# Shaping a minibinder for Cdc42

A tryptophan, the bulkiest of the amino acids, sits in a glycine-rich loop at the binding site of our target, the small GTPase Cdc42 from Favolaschia claudopus. Facing it is a helical minibinder of 88 residues.

Target sequence: MPSNPDKYTKKVVVLGDWGVGKTSMLMTFVTNAWPQYPPVVFDGYSTIMTVQEETYTLALVDTCAGDDYDRLRPLNYPKTDVFLLCFRINSLDSMLHIRDKWVPEIRHFCPNVPFLIVGTQTDLRDQPSVTGKVSITSLEEGKKFAYELGAAKYVECSAFKLEGLVDVFHDAIVVSLESTVIDQPVPFGQRKSRCIVV

Starting binder: SKEKNIDMVDGMIGEVQVLIKLLERLGGKNPEEFKKEVDELEKLEKKNEDALKPGGEPLSKEEIKELMEMIERLQRLVMKEVKKKRQQ

Modelled complex:
């Protein structure tokens, strides 16, 4: 049995604009996973998840999106194992903000930490639009966008329908493990730095 | 911009809907306990839809603030219910 708690603890930081449903995604995952993945720390989004027959403690960190929080938000980044960058599939602005704000921010503070792009509220693809023009990102458009930005993976979910939520966090753990393995061989005499401490 | 305001509000309305559904799942709360929130949400949703029509106006700053406060209250209730389940 492994006894190194740092190896089996994964810090997942979640970013995205107001209104993309970051907090609702986190709350729905943690509460819907009960009792299989019970909350560990009640004042945050901490849970246990089994991936590839190993049990991991997930520390899920929600963040404040507003520009007023630009100086405070990076204080949450040290020791992050993987980022989730969320957009709402019916909001082109939230998707482009991943390119224009969120990727630049995490690359500045944590250049070697992998990230996934998460398309939220996919239940809206199945609903006809009654009014207005609404841009809907297709699965293929989301995959292409994620690839072009250097994301490790593109994943979709709907908190409303309880679809894809486990996959988001399962894949976050897998991506974090693959990044650690890839980073094990480092140049002689160099310490690996994951995030800049602000 | 009017369109960015409408888009943000649409996302916030969706968030309220998810939070109410989550509270029903967590605590077995009946829909009557959220009737005030549901009624207010329906009014705001209709105003947001009407904002797309000619001459329509987006939700005011005060209406957006009321929606944000509703989200915060529901989030606190979710965390309270999670805390109760942890203690059991």
């Amino acid at each position: 049995m492994p006894s190194n708690p740092d190896k089996y603890t994964k810090k997942v930081v979640v970013l995205g604009d107001w209104g993309v449903g970051k907090t609702s995604m986190l709350m729905t995952f943690v509460t819907n996973a009960w009792p299989q993945y019970p909350p560990v720390v009640f004042d945050g989004y901490s849970t246990i998840m089994t991936v590839q027959e190993e049990t991991y403690t997930l520390a899920l960190v929600d963040t404040c999106a507003g520009d007023d929080y630009d100086r405070l938000r990076p204080l949450n980044y040290p020791k992050t194992d993987v980022f989730l960058l969320c957009f709402r599939i019916n909001s082109l602005d939230s998707m482009l903000h991943i390119r224009d704000k969120w990727v630049p921010e995490i690359r500045h503070f944590c250049p070697n930490v992998p990230f996934l792009i998460v398309g939220t509220q996919t239940d809206l693809r199945d609903q006809p639009s009654v009014t207005g023009k609404v841009s809907i990102t297709s699965l293929e458009e989301g995959k292409k966008f994620a690839y072009e930005l250097g994301a490790a993976k593109y994943v979709e979910c709907s908190a409303f329908k309880l679809e894809g939520l486990v996959d988001v966090f399962h894949d976050a753990i897998v991506v974090s493990l693959e990044s650690t393995v890839i980073d094990q061989p480092v140049p002689f005499g160099q310490r690996k730095s994951r995030c800049i401490v602000v | 911009s009017k369109e960015k305001n409408i888009d943000m509000v649409d996302g916030m309305i969706g968030e309220v809907q998810v939070l109410i559904k989550l509270l029903e799942r967590l605590g077995g709360k009946n829909p009557e306990e959220f009737k005030k929130e549901v009624d207010e949400l329906e009014k705001l949703e209709k105003k947001n839809e009407d904002a797309l029509k000619p001459g329509g106006e987006p939700l005011s700053k005060e209406e957006i603030k009321e929606l944000m406060e509703m989200i915060e209250r529901l989030q606190r209730l979710v965390m309270k219910e999670v805390k109760k389940k942890r203690q059991q």

Every structure here, and every rise, fall or tie in binding, is computed rather than measured. Each candidate mutates the current lead, the best binder so far, and is compared with it.

## Helix 1 near the target's Met27 and Phe160

The binder's Leu22 rests on the target's Met27 and Thr28. Is Leu22→Arg predicted to outperform the starting design? No, it is on par. Arginine hydrogen-bonds to the target's Thr31 and lies against Asn32, so polar contacts may make up for the lost packing.

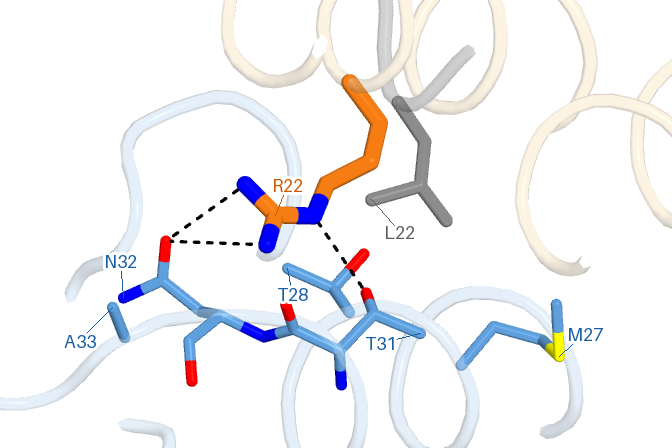
Leu22→Arg near the target's Met27, Thr28, Thr31 and Asn32, with the old side chain gray, the new one orange and target residues blue. Each close-up shows one of several predicted models, with close polar atoms joined by dashes; the text goes by what most predictions agree on, which may be fewer bonds.

Is predicted binding worse or better with Leu22→Phe at that same spot? Far worse. No reliable arrangement of the complex emerges. A rigid ring may not fit where leucine and flexible arginine do.

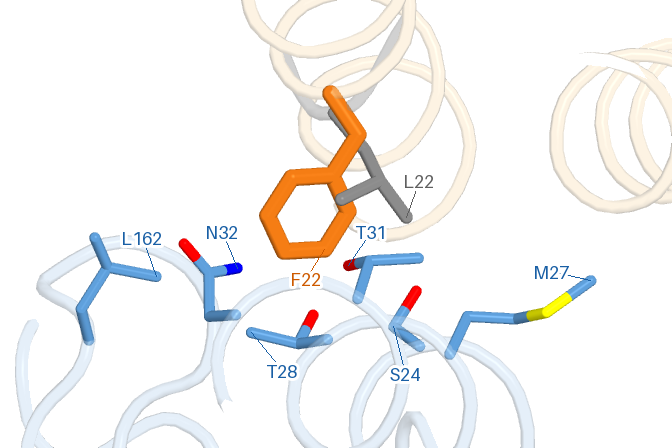
Leu22→Phe near the target's Met27, Thr28 and Thr31.

If Leu22→Ala comes with Arg25→Val, replacing an arginine that leans on the target's Leu162, which way does modelled binding move? Sharply downward, with no dependable docking. Both side chains shorten and probably leave gaps, but neither can be blamed alone.

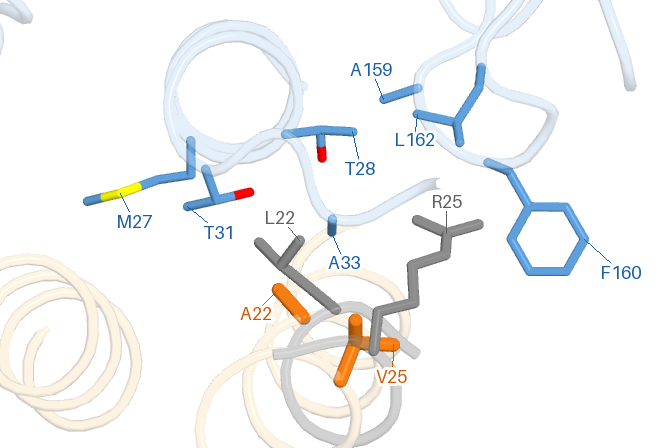
Leu22→Ala and Arg25→Val near the target's Met27, Thr28 and Leu162.

The binder's Lys21 lies against the target's Phe160. Would Lys21→Leu loosen the predicted grip? No, it stays about the same. Leucine touches the same ring, suggesting that this contact uses lysine's carbon chain more than its charge.

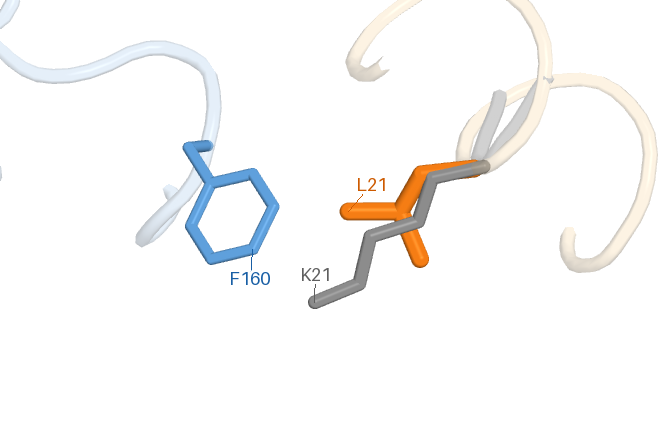
Lys21→Leu beside the target's Phe160.

## Helix 1 around the target's Ser24 and glycine-rich loop

The binder's Glu15 touches and hydrogen-bonds to the target's Ser24. Should Glu15→Pro be expected to enhance affinity, reduce it or be neutral? Neutral. Proline only grazes the target's Gly21, Ser24 and Gln121, but new hydrogen bonds from the binder's Gly11, Lys21 and Arg25 may compensate.

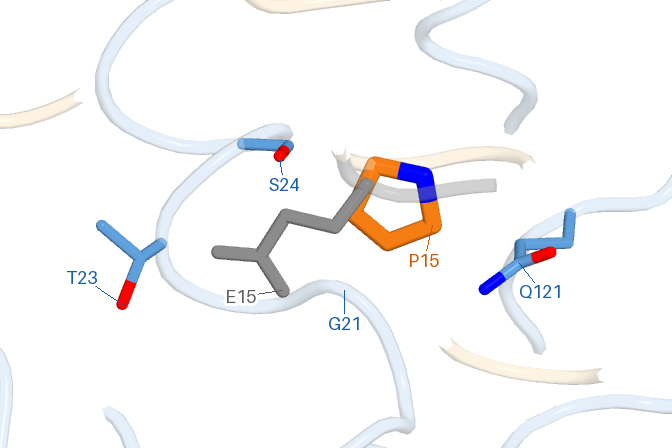
Glu15→Pro near the target's Gly21, Ser24 and Gln121.

Does Glu15→Met, replacing the same partner of the target's Ser24, lose predicted affinity? Yes, a great deal, and the model finds no convincing complex. Since proline is tolerated, the missing hydrogen bond cannot be the whole story. A long, greasy chain may suit this polar spot poorly.

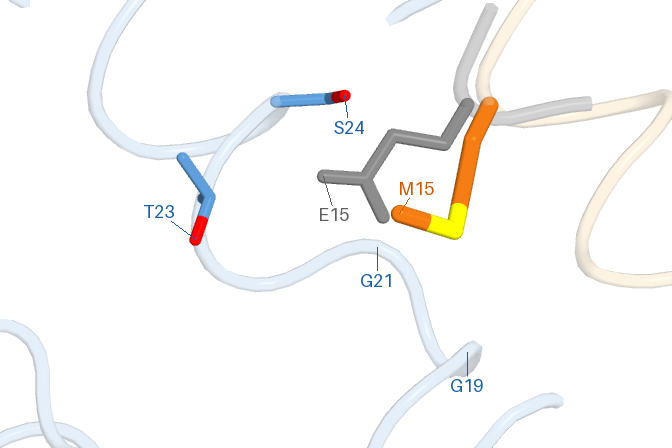
Glu15→Met near the target's Gly19, Gly21, Thr23 and Ser24.

Now Glu15→Gly is paired with Leu26→Phe, at a leucine touching the target's Thr31. Is this candidate predicted to outperform the current lead? No, it underperforms, and its placement is uncertain. Glycine could loosen the helix, or the ring could crowd its neighbours.

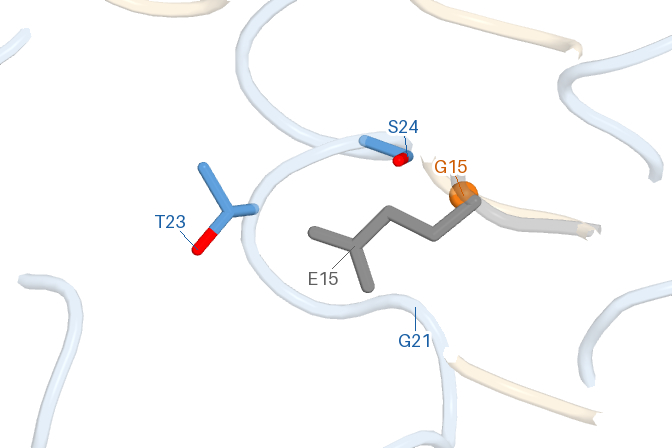
Glu15→Gly near the target's Gly21, Thr23 and Ser24.

The binder's Met12 has no consistent contact with the target. Is computed binding worse or better with Met12→Ile? Better, and this becomes the current lead. Isoleucine only brushes the target's Gly19, while the binder's Leu19 now meets the target's Met27. The benefit may be indirect, through how the helix sits.

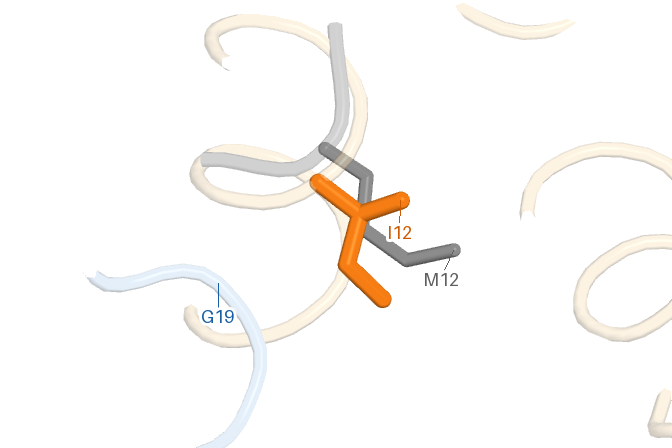
Met12→Ile beside the target's Gly19.

The binder's Val18 nestles against the target's Ser24, Ala159 and Phe160, and its Gln75 against the target's Thr23 and Met27. With Val18→Trp and Gln75→Trp, where does predicted binding go? Downward. Position 18 keeps only Phe160, position 75 touches Ser24 and Met27, and the binder's Leu19 and Leu22 lose Met27. Together, the large rings may prop the surfaces apart.

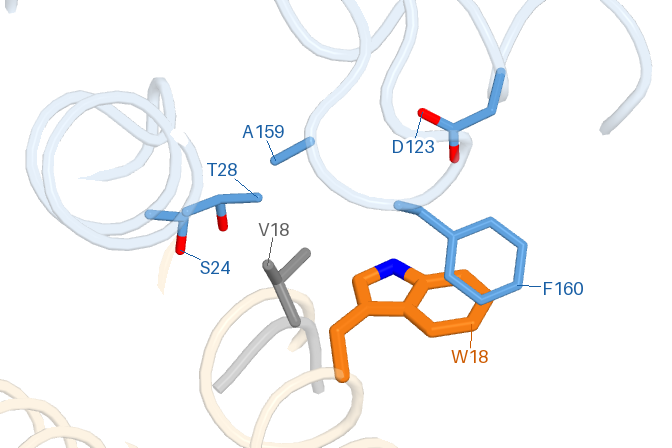
Val18→Trp near the target's Ser24, Ala159 and Phe160.

The binder's Gly11 skims the target's Gly19, Arg88 and Gln121. Would Gly11→Ala loosen the modelled grip? Yes. Alanine presses on Arg88, and the binder's Asp7 loses its salt bridge to that arginine and its hydrogen bond to the target's Ser91. Even a methyl group seems too much here, despite a new salt bridge from the binder's Lys4 to the target's Asp93.

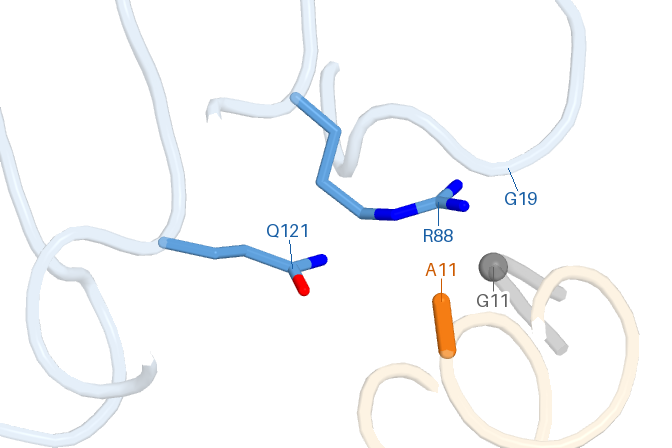
Gly11→Ala near the target's Gly19, Arg88 and Gln121.

The binder's Leu19 and Lys21 touch the target's Met27 and Phe160, respectively. How should Leu19→Arg with Lys21→Glu be classed for predicted affinity? Strongly reducing, with no trustworthy bound structure. Both put new charged groups beside nonpolar partners, which is probably costly, though their shares are unknown.

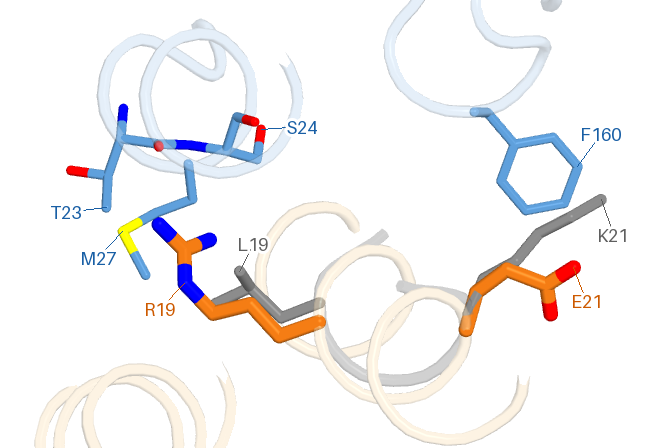
Leu19→Arg and Lys21→Glu, laid onto the earlier design's pose, near the target's Met27 and Phe160.

Does Val18→His, at the valine facing the target's Ser24, Ala159 and Phe160, lose computed affinity? No, it gains, and becomes the current lead. Histidine keeps those contacts and adds a hydrogen bond to Ser24, while the binder's Ile12 and Ile64 reach the target's Trp18. A modest, polar ring seems to suit this partly polar niche, even though the binder's Arg25 loses its contacts.

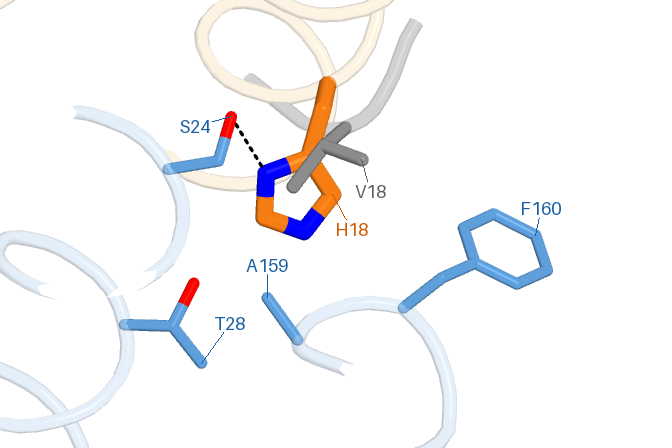
Val18→His near the target's Ser24, Ala159 and Phe160.

## Helices 2 and 3 of the binder

The binder's Met68 leans on the target's Trp18. Is Met68→Lys predicted to outperform the current lead? No, the two are level. Lysine also lies against the ring, so either long, flexible chain apparently serves.

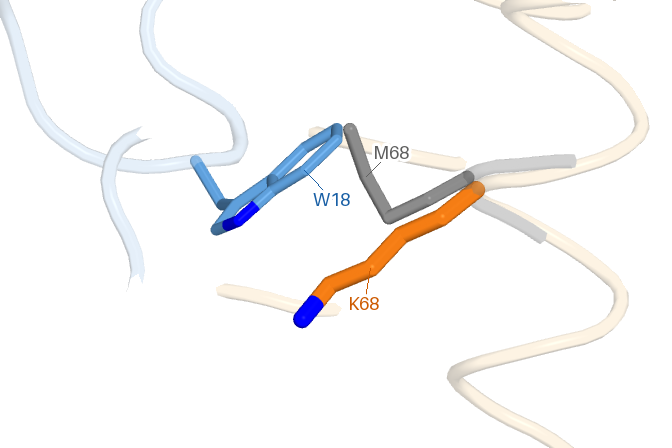
Met68→Lys beside the target's Trp18.

The binder's Met79 covers the target's Met27 and Val30. Is modelled binding worse or better with Met79→Glu? Worse. Glutamate leaves both and touches the target's Phe42 instead. A carboxylate is probably a poor cover for that nonpolar patch.

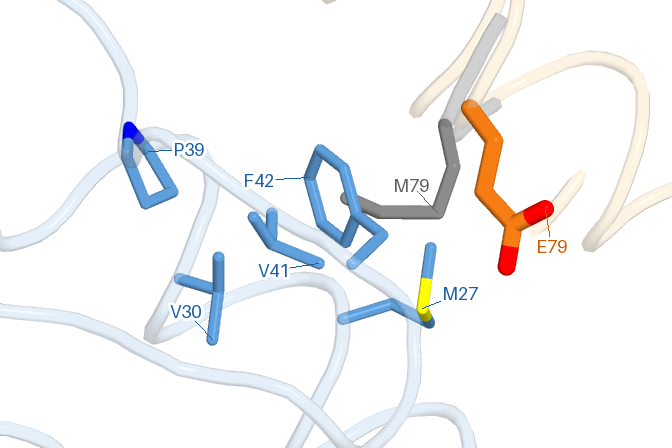
Met79→Glu near the target's Met27, Val30 and Phe42.

The binder's Glu45 makes no lasting target contact, and its Ile71 touches the target's Thr23. With Glu45→Lys and Ile71→Leu, which way does predicted binding move? Upward, and the current lead takes both. Lysine has no steady partner and leucine only grazes Thr23, but the binder's Glu15 gains contacts with the target's Gly19 and Lys22 backbone. Better seating may explain the gain, though neither mutation can be credited alone.

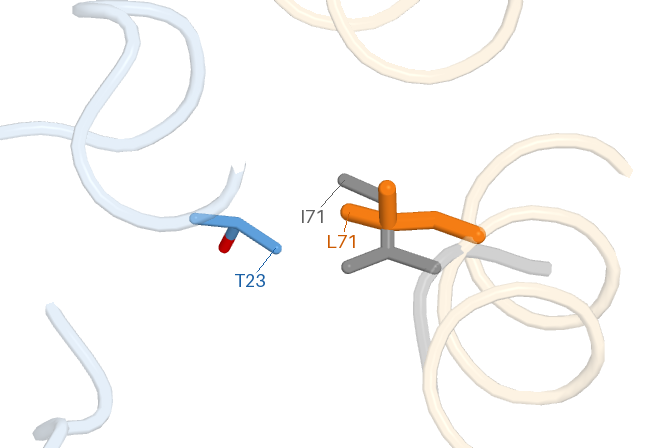
Ile71→Leu beside the target's Thr23.

On this new background, where the binder's Met68 still meets the target's Trp18, would Met68→Lys loosen the expected grip? No, it again holds about steady. Lysine keeps the contact, and the current lead keeps methionine.

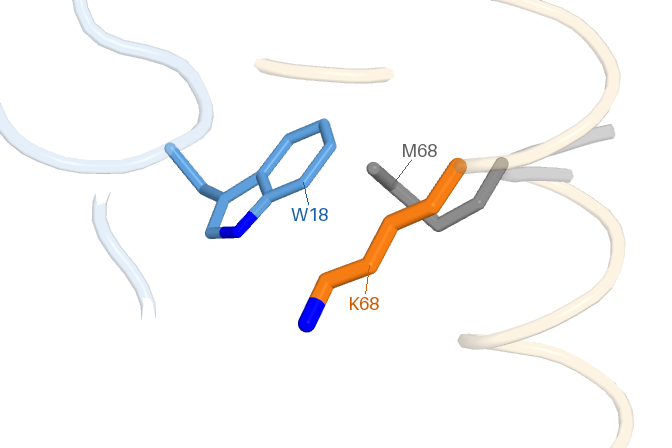
Met68→Lys in the updated binder, beside the target's Trp18.

## The flanks of helix 1

The binder's Leu22 now rests on the target's Met27. Is Leu22→Tyr predicted to enhance affinity, reduce it or be neutral? It reduces it greatly. Tyrosine trades Met27 for the target's Thr28 and Thr31, hydrogen-bonding to the latter, while the binder's Glu15 loses its bonds to the backbone of the target's Gly21 and Lys22. As with phenylalanine, the ring appears to fit badly, perhaps shifting the helix.

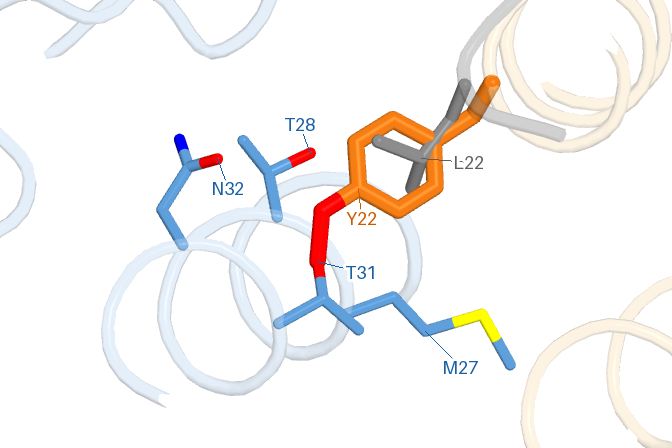
Leu22→Tyr near the target's Met27, Thr28 and Thr31.

The binder's Ile6 makes only glancing contact with the target's Val130. Does Ile6→Glu lose predicted affinity? Yes, heavily. Glutamate brushes the target's Thr131, and the binder's Glu3 loses its salt bridge to the target's Lys133. These small changes do not readily explain so large a drop.

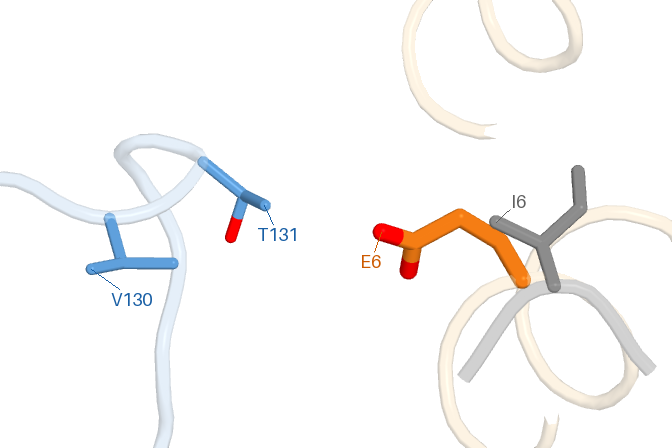
Ile6→Glu near the target's Val130 and Thr131.

## What the target wants

The best design carries Met12→Ile, Val18→His, Glu45→Lys and Ile71→Leu. It is predicted to bind far better than the starting design, with a confidently modelled interface.

Final binder: SKEKNIDMVDGIIGEVQHLIKLLERLGGKNPEEFKKEVDELEKLKKKNEDALKPGGEPLSKEEIKELMEMLERLQRLVMKEVKKKRQQ

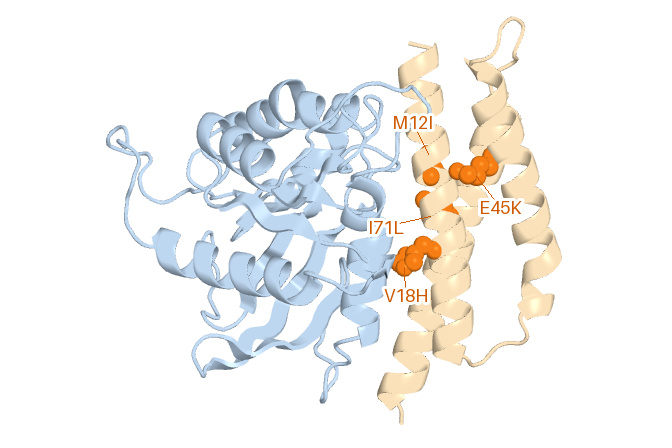
The whole final complex, with the target pale blue, the binder pale orange and side chains that differ from the start as orange spheres.

The predictions favor a nonpolar cover for the target's Met27, supplied by the binder's Leu19, Leu22, Val78 and Met79, with Gln75 alongside. The target's Trp18 is met by the binder's Met8, Ile12 and Met68, where lysine also serves.

Polar contacts hold helix 1 in the model. The binder's Glu15 hydrogen-bonds to the target's backbone from Gly21 to Ser24, although proline was tolerated there in the starting design. The binder's His18 bonds to the target's Ser24 while touching Ala159 and Phe160. The binder's Asp7 and Glu3 pair with the target's Arg88 and Lys133, respectively.

On the binder, the predictions favor keeping glycine at 11 and avoiding aromatic rings at 22, methionine at 15, and glutamate at 6 or 79. They also argue against tryptophans at both 18 and 75, shortening 22 and 25 together, pairing Arg19 with Glu21, and pairing Gly15 with Phe26.